Interviewer: The target is an acyl carrier protein from Kaistia, and the sequence may be only one domain of it. Target sequence: MNPFNRSGNIELARSVIAAALELPTEGVPADGTIETVPGWDSIGHVRIILAIETHRGERLPPEEMLRAIDVPSVAELLG
The binder is a nanobody, with residues counted straight along the chain rather than by an antibody scheme. Starting binder sequence: QVQLVETGGGLVQPGGSLRLSCAASGFTFSKYLMGWARQVPGKGLEWVSYIYSDGDAYYQDSVKGRFTISRDNAKSTVYLQMNSLKPEDTAVYYCATLHVDSDGFRARFSWGQGTQVTVSS

Structure prediction before any mutation:
């Protein structure tokens, strides 16, 4: 089993986003985006960024912060 | 037990400056990320800036170059220097500290009571 496969990271990303937005994971589809997931506001965005940084153990540069706008991109940033 | 107390708000003309202070107690200040958020009338709460324990700082685009966040770990105080103020900066400004739980998925904020900043001719 590959612990870093894309399917596993998608589910992790859904969980991270759901927690940040105070939604059930079912409320964050795998193709969800900042424009389609309800409640993805500025506070939620910061929560998602900080959770990614905690997971990776390193800070995200500003250009990577801008990429955290949909589930697949969050999954890639989680590593 | 966490207490965050903001001061320094007020009424200022466009182009003016204010410096906000936030005195913190009830936690090990030097270990925690600190930040400022603002509640703009009729809108939701938005992040303004945050600063890591080592002083590394980030800003939302609309305030870059005008606002500077800083911290003094010895005084358990975080600051927001606001220059070139605009009417759209009018808001209640809140100091915050952010915790991420041990599994790395949940972020929780502790907030102050806020300080009003009004930018108006």
């Amino acid at each position: 089993m590959n612990p870093f496969n894309r399917s596993g990271n998608i589910e992790l990303a859904r969980s991270v986003i759901a927690a940040a937005l105070e939604l059930p994971t079912e409320g964050v589809p795998a193709d969800g985006t900042i424009e389609t997931v309800p409640g993805w506001d500025s506070i939620g965005h910061v929560r998602i960024i900080l959770a990614i940084e905690t997971h990776r153990g390193e800070r995200l540069p500003p250009e990577e912060m801008l990429r955290a706008i949909d589930v697949p991109s969050v999954a890639e940033l989680l590593g | 037990q966490v207490q965050l107390v903001e001061t320094g708000g007020g009424l200022v003309q466009p182009g003016g400056s204010l410096r906000l202070s936030c005195a913190a107690s009830g936690f090990t200040f030097s270990k925690y990320l600190m930040g400022w958020a603002r509640q703009v009338p009729g809108k939701g709460l938005e992040w303004v800036s945050y600063i890591y324990s080592d002083g590394d700082a980030y800003y939302q685009d609309s305030v870059k170059g005008r606002f500077t966040i800083s911290r003094d770990n010895a005084k358990s105080t975080v600051y927001l220097q606001m220059n070139s103020l605009k009417p759209e900066d009018t808001a209640v400004y809140y100091c915050a500290t952010l915790h991420v739980d041990s599994d790395g998925f949940r972020a929780r904020f502790s907030w102050g009571q806020g300080t009003q900043v009004t930018v108006s001719s």
Every structure and outcome we discuss is a prediction model's reading of the interface, not a laboratory measurement. Take the mutant carrying D101→Y and A107→W, both in CDR3. Would it bind the target less well than the starting design?

Designer: No, it is predicted to bind far better, so both substitutions are carried forward. In the starting design A107 only rests against target R47, and D101 has no lasting contact. W107 packs against target L50, and its backbone hydrogen-bonds to R47 and to the backbone of L50. Y101 still touches nothing steadily. The large aromatic surface at 107 probably matters, but the two changes arrive together, so neither can be given the credit.

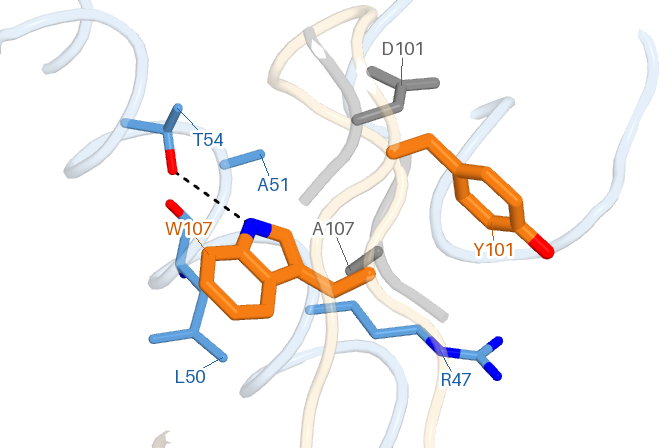
A107→W and D101→Y near target R47, L50, A51 and T54, with the old side chains in gray, the new ones in orange and the target in blue. The close-ups each come from a single predicted structure, whose polar contacts are dashed; a bond that most other predictions lack is treated as absent in the text.

Interviewer: Now D54→T, in CDR2. Would that be a gain or a loss for binding to the target?

Designer: A loss, and a large one by the model's estimate; the incumbent stays. D54 forms a salt bridge with target R59. With threonine there, the model no longer settles on a dependable way for the two proteins to meet. Threonine is polar but uncharged, so it cannot replace the aspartate's attraction to arginine, which is the likely reason.

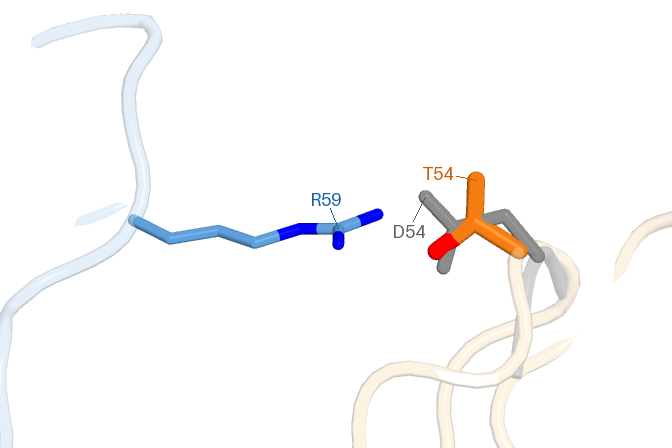
D54→T beside target R59, with the mutant laid onto the earlier pose.

Interviewer: If you tried V100→S in CDR3, what outcome for binding would you anticipate?

Designer: An improvement, according to the prediction, though not as large as the first one. S100 joins the incumbent. Neither V100 nor S100 has a steady contact with the target, so the benefit isn't explained at the position itself. What changes is nearby: binder Y50 now packs on target M65, and binder F105 on target T54. Serine is smaller and more polar than valine, but how that would lead to these contacts is not clear.

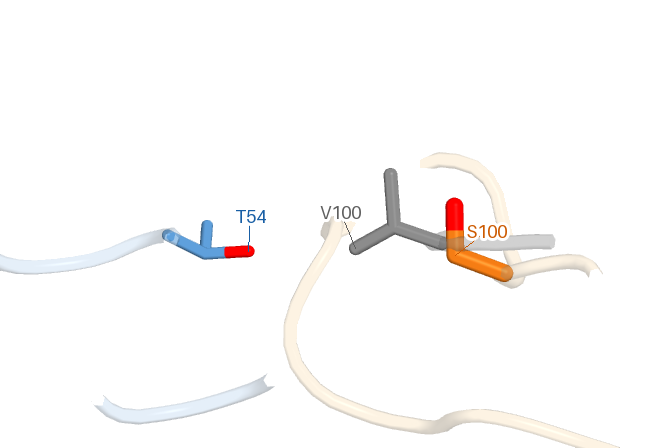
V100→S, with target T54 drawn.

Interviewer: Explain what Y52→M, in CDR2, does to the binding of the nanobody.

Designer: It is predicted to impair binding severely, and Y52 is kept. Y52 hydrogen-bonds to target E53 and packs against target R59, so it serves a polar neighbor and a charged one at once. The methionine mutant has no pose the model trusts. Methionine is flexible and greasy, but it lacks tyrosine's hydroxyl and aromatic ring, and that probably costs it here.

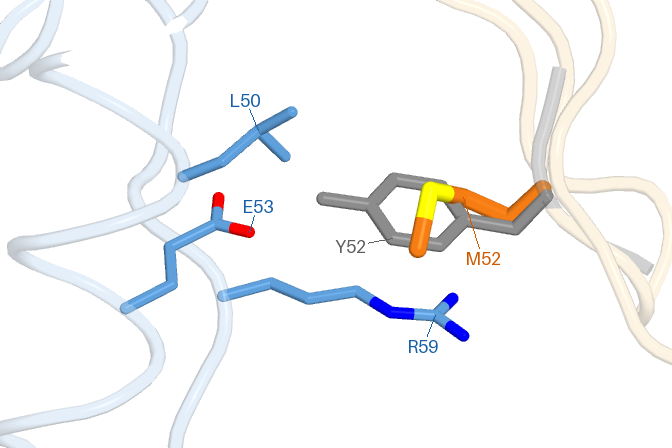
Y52→M near target L50, E53 and R59, with the mutant laid onto the earlier pose.

Interviewer: What about W107→A, which puts the original alanine back in CDR3? Would this mutant bind less well than the incumbent?

Designer: Yes, far less well in the model's view, so W107 stays. The tryptophan packs on target L50 while its backbone hydrogen-bonds to target R47. With alanine, the predicted binding arrangement is no longer reliable. This is a single change, so it isolates the residue: in this background, the modelled interface depends on W107. The loss of a broad hydrophobic surface over L50 is the likely reason.

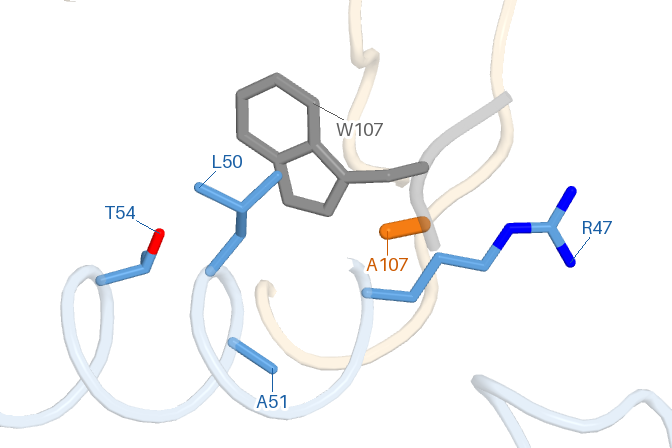
W107→A near target R47, L50, A51 and T54.

Interviewer: Back to CDR2 with Y52→N. A gain or a loss?

Designer: A loss, again predicted to be large, and the incumbent is unchanged. The tyrosine's hydrogen bond to target E53 and its packing on target R59 are both at stake, and the asparagine mutant gives no trustworthy pose. Asparagine can hydrogen-bond, so polarity alone does not seem to be enough. It is shorter than tyrosine and has no ring to lay against R59.

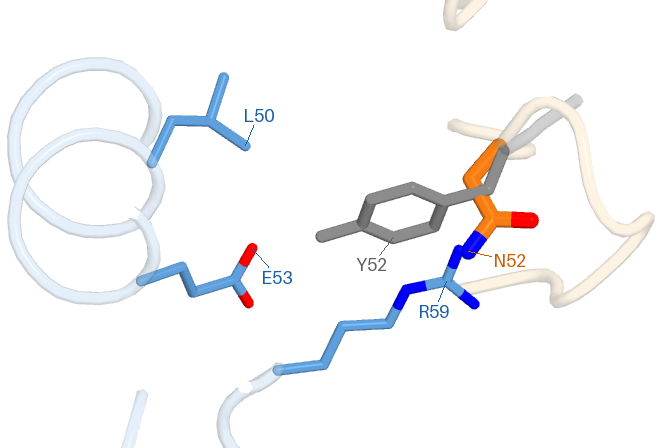
Y52→N near target L50, E53 and R59, with the mutant laid onto the earlier pose.

Interviewer: Suppose you tried Y52→L together with F105→V, one in CDR2 and the other in CDR3. What would you anticipate?

Designer: A steep decline in predicted binding, so neither is kept. Y52 has the contacts with target E53 and R59 already described. F105 sits in a pocket-like cluster of target V16, A51, T54 and H55. In the double mutant, the model loses confidence in how the proteins dock. Leucine cannot hydrogen-bond through its side chain, and valine offers less surface than phenylalanine. Either could do harm, and this pair does not say how much each contributes.

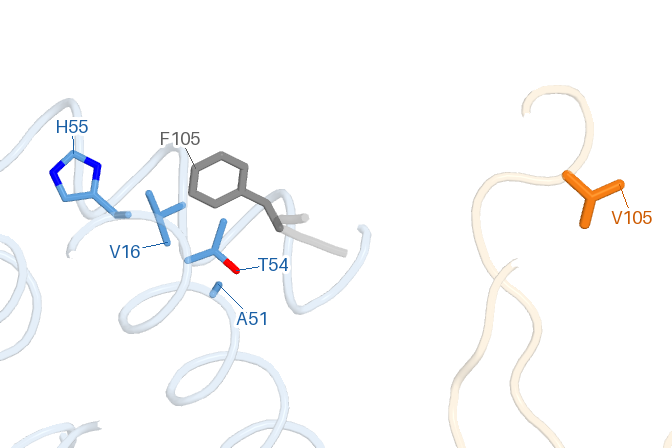
F105→V near target V16, A51, T54 and H55, with the mutant laid onto the earlier pose.

Interviewer: Explain what L98→W, in CDR3, does to binding.

Designer: It is expected to impair binding badly, and L98 remains. That may surprise, because L98 makes only slight contact with target V46 and L50, yet the tryptophan mutant leaves the model without a convincing pose. The incumbent's contacts at this position are too weak to explain so large a drop. One possibility is bulk: tryptophan is much larger than leucine and may not fit in the space there.

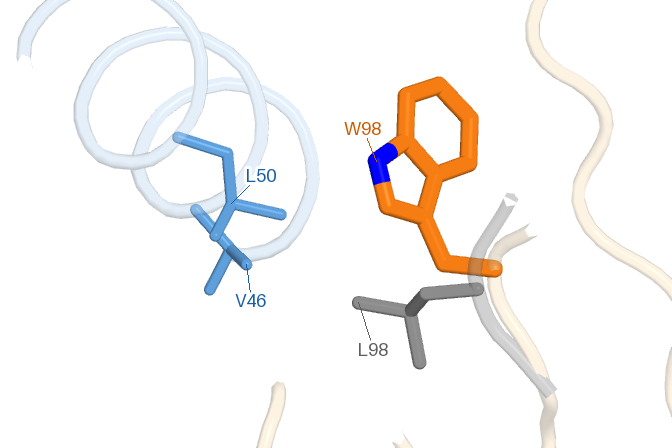
L98→W near target V46 and L50, with the mutant laid onto the earlier pose.

Interviewer: Consider D54→E in CDR2 with Y101→W in CDR3. Would that mutant bind less well than the incumbent?

Designer: Yes, far less well by prediction, and both are dropped. E54 keeps the negative charge and still forms the salt bridge with target R59. Y101 only grazes target E22, and W101 has no steady contact at all. Elsewhere, binder Y50 loses its packing on target M65. Glutamate is one carbon longer than aspartate, which may shift the loop, but the two changes cannot be separated. Keeping the salt bridge is evidently not sufficient.

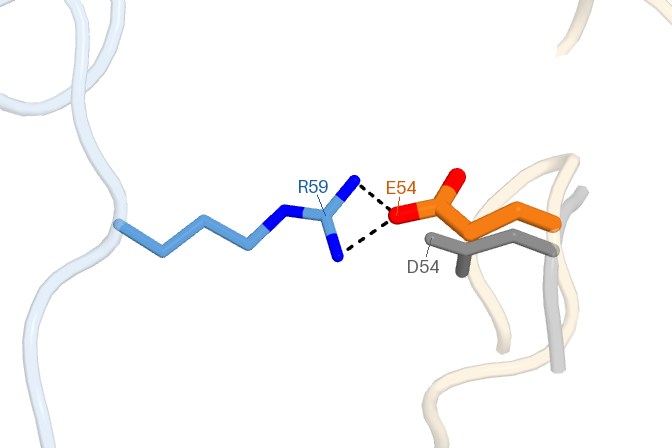
D54→E beside target R59.

Interviewer: S100→P with W107→A, both in CDR3: a gain or a loss?

Designer: A loss, and a large one in the prediction, so the incumbent stands. S100 has no lasting contact with the target, while W107 packs on target L50 and bonds through its backbone to R47. The double mutant has no dependable pose. W107→A alone already fares this badly against the same incumbent, so it could account for the result. What the rigid proline adds, for better or worse, is unknown.

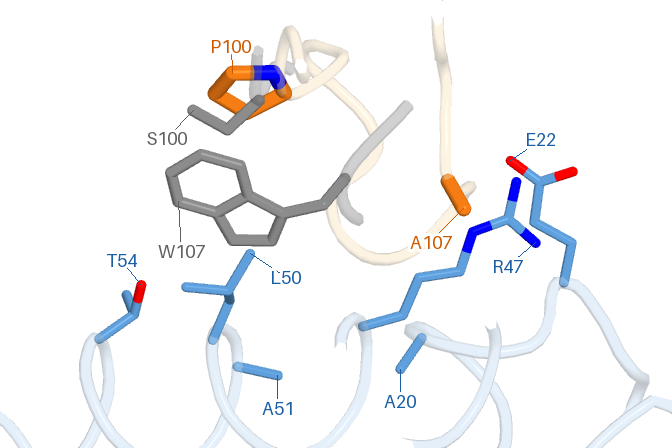
W107→A and S100→P near target A20, E22, R47, L50, A51 and T54, with the mutant laid onto the earlier pose.

Interviewer: If you tried Y50→F and Y52→N, both in CDR2, what would you anticipate?

Designer: A marked decline in computed binding; both tyrosines stay. Y50 packs on target V46 and M65, and Y52 engages target E53 and R59. The mutant yields no pose worth trusting. Y52→N is just as damaging alone, so it may explain the outcome. Phenylalanine keeps the aromatic ring and loses only the hydroxyl, but its own effect at 50 is hidden here.

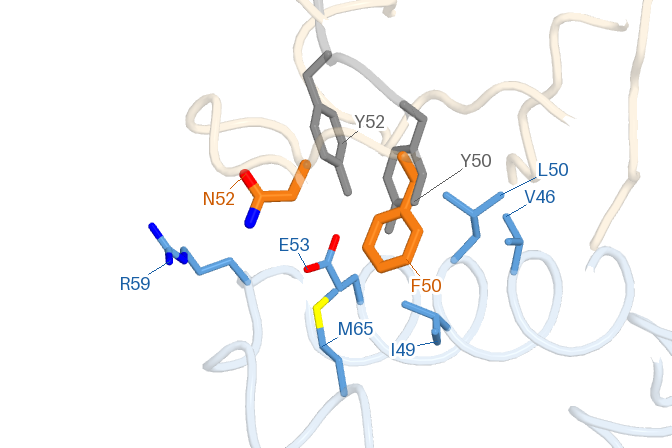
Y50→F and Y52→N near target V46, I49, L50, E53, R59 and M65.

Interviewer: Explain what Y58→R does. That is CDR2 again.

Designer: It is predicted to enhance binding greatly, and R58 enters the incumbent. Y58 packs on target P62 and M65. R58 keeps both contacts, and its side chain adds a hydrogen bond to the backbone of target L60. Arginine combines a long, partly greasy stem with a charged, hydrogen-bonding end, which plausibly suits a spot where hydrophobic residues lie beside exposed backbone.

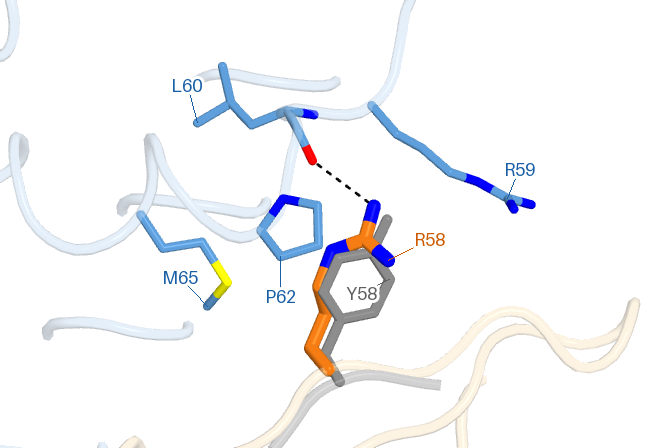
Y58→R near target R59, L60, P62 and M65.

Interviewer: Then Y50→S in CDR2. Would this mutant bind less well than the incumbent?

Designer: Yes, much less well according to the model, so Y50 is retained. The tyrosine packs on target V46 and M65, two hydrophobic side chains. With serine, the modelled complex has no reliable arrangement. Serine is small and polar and offers little to cover those residues, which is the probable cause. Unlike the earlier pair, this mutant tests position 50 alone.

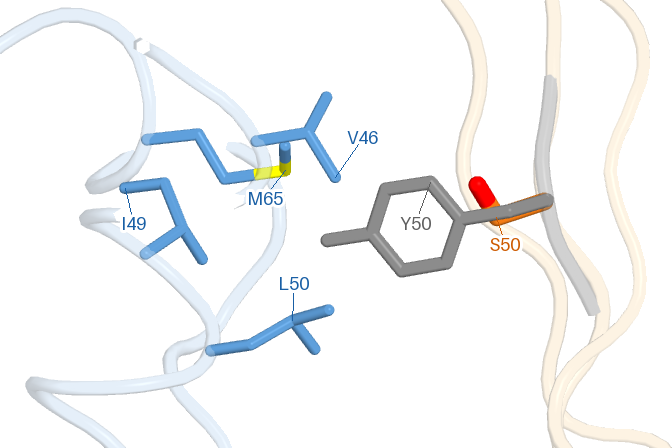
Y50→S near target V46, I49, L50 and M65, with the mutant laid onto the earlier pose.

Interviewer: Y52→P in CDR2 with R108→K in CDR3: a gain or a loss?

Designer: A loss, predicted to be severe, and neither is adopted. Y52 holds its hydrogen bond to target E53 and its packing on R59, whereas R108 has only a faint contact with target E22. The mutant has no credible pose. Proline lacks both the hydroxyl and the aromatic ring, so it is the likelier culprit, since lysine at least keeps the positive charge. Still, the pair does not prove it.

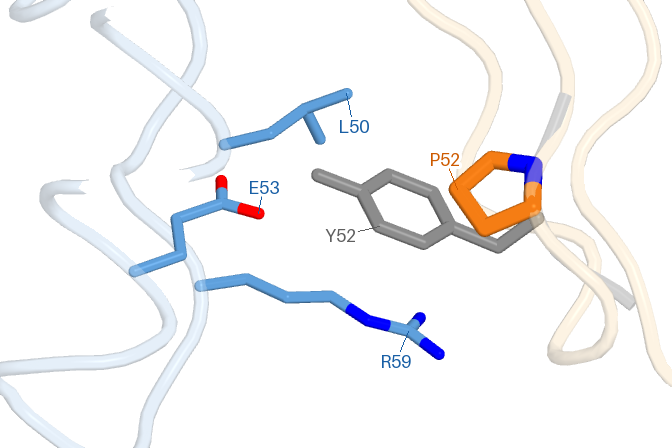
Y52→P near target L50, E53 and R59, with the mutant laid onto the earlier pose.

Interviewer: Suppose you tried W107→A again, now that R58 is in place. What would you anticipate?

Designer: A decline, though the predicted drop is smaller than before R58 was present; W107 stays. This time the pose survives. A107 keeps the backbone hydrogen bond to target R47 but loses the packing on L50. Binder L98 moves onto L50, while binder L33 leaves it, and G104 and F105 lose their contacts with target T54. The lost aromatic surface again seems the natural reason. Perhaps R58 steadies the complex enough to soften the blow.

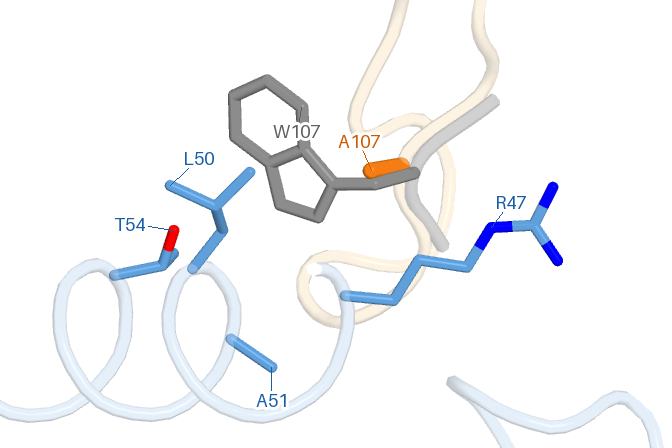
W107→A in the background containing R58, near target R47, L50, A51 and T54.

Interviewer: Explain what R108→T, in CDR3, does to binding.

Designer: It leaves predicted binding essentially unchanged, so the incumbent keeps R108. The arginine only brushes target E22, and threonine has no steady contact there. Opposite charges might suggest a useful attraction, but the contact is so slight that losing it apparently costs little.

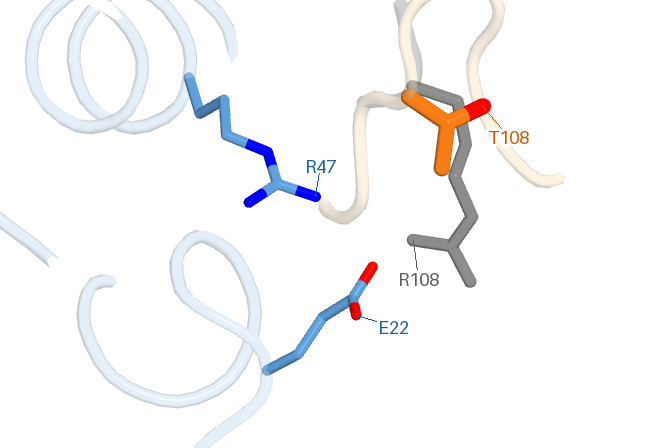
R108→T near target E22 and R47.

Interviewer: And F109→M, also in CDR3? Would it bind less well than the incumbent?

Designer: No, about as well by the model's estimate, and F109 is left in place. The phenylalanine packs on target I43, V46 and R47. Methionine keeps I43 and R47 but gives up V46. Both side chains are sizeable and hydrophobic, which probably explains why the exchange is tolerated.

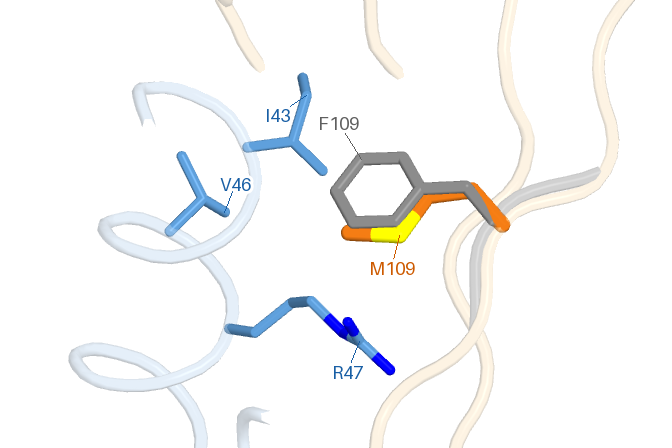
F109→M near target I43, V46 and R47.

Interviewer: D56→S in CDR2: a gain or a loss?

Designer: A loss, and a large one in the prediction; D56 stays. The aspartate forms a salt bridge with target R59, and S56 makes no steady contact. Other contacts go too: binder R58 no longer packs on target P62, and F105 leaves A51 and T54. Serine has no charge with which to hold the arginine, a likely root of the trouble.

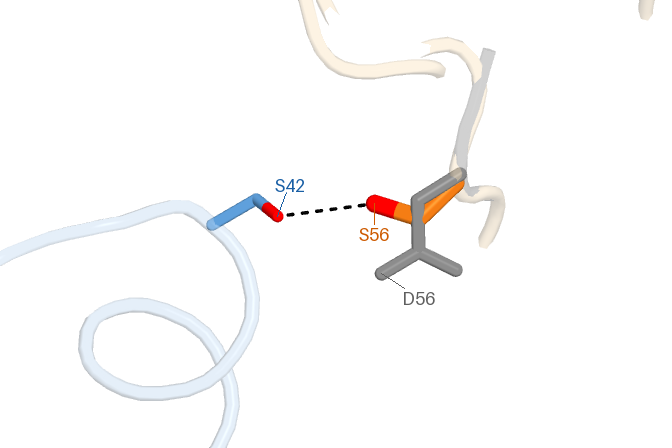
D56→S with target S42 drawn, and the old binder laid onto the new pose.

Interviewer: If you tried D56→Q in CDR2 and F105→Q in CDR3, what would you anticipate?

Designer: A drastic decline in modelled binding, and the incumbent is kept. D56 has its salt bridge to target R59, and F105 packs among target V16, A51, T54 and H55. The double mutant has no pose the model can stand behind. Glutamine is neutral at 56 and polar at 105, so it is a poor match for either role, but the separate shares remain unknown.

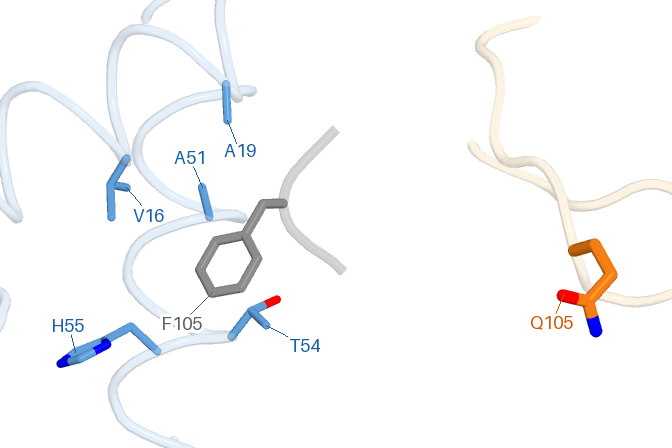
F105→Q near target V16, A19, A51, T54 and H55, with the mutant laid onto the earlier pose.

Interviewer: Which design is the overall best, then?

Designer: The incumbent that stands at this point: the starting nanobody with V100→S, D101→Y, A107→W and Y58→R. It is predicted to bind far better than the start, with a confidently modelled interface. Final binder sequence: QVQLVETGGGLVQPGGSLRLSCAASGFTFSKYLMGWARQVPGKGLEWVSYIYSDGDARYQDSVKGRFTISRDNAKSTVYLQMNSLKPEDTAVYYCATLHSYSDGFRWRFSWGQGTQVTVSS

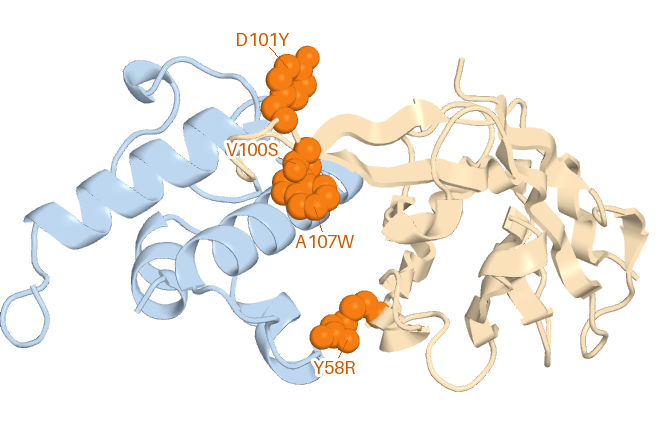
The whole final complex, with the target in pale blue, the binder in pale orange and the side chains that differ from the start as orange spheres.

Interviewer: What does this target want from a binder?

Designer: The predictions favor negative charge facing target R59, supplied by D54 and D56. Removing the charge at 54, or at 56, is heavily penalized. Glutamate at 54 keeps the salt bridge but comes with a poor result, in a pair that leaves its own effect open.

Beside them, Y52 appears to need both its hydrogen bond to target E53 and its ring against R59; methionine and asparagine each fail alone. Y50 should stay large enough to cover target V46 and M65. Serine fails there, while phenylalanine is never tested alone. At 58, arginine is favored over tyrosine, reaching the backbone of target L60 while still packing on P62 and M65.

In CDR3, a broad aromatic residue at 107 is favored over target L50, and alanine is worse in both backgrounds. F105 fills a mostly hydrophobic cluster, and its replacements appear only in losing pairs, so keeping it is prudent rather than proven. Position 109 accepts phenylalanine or methionine, and 108 tolerates threonine. Serine is favored over valine at 100, for reasons the contacts don't settle, and the value of Y101 is never isolated.

What to avoid is neutralizing the aspartates, shrinking the aromatics at 50 and 107, and forcing tryptophan in at 98.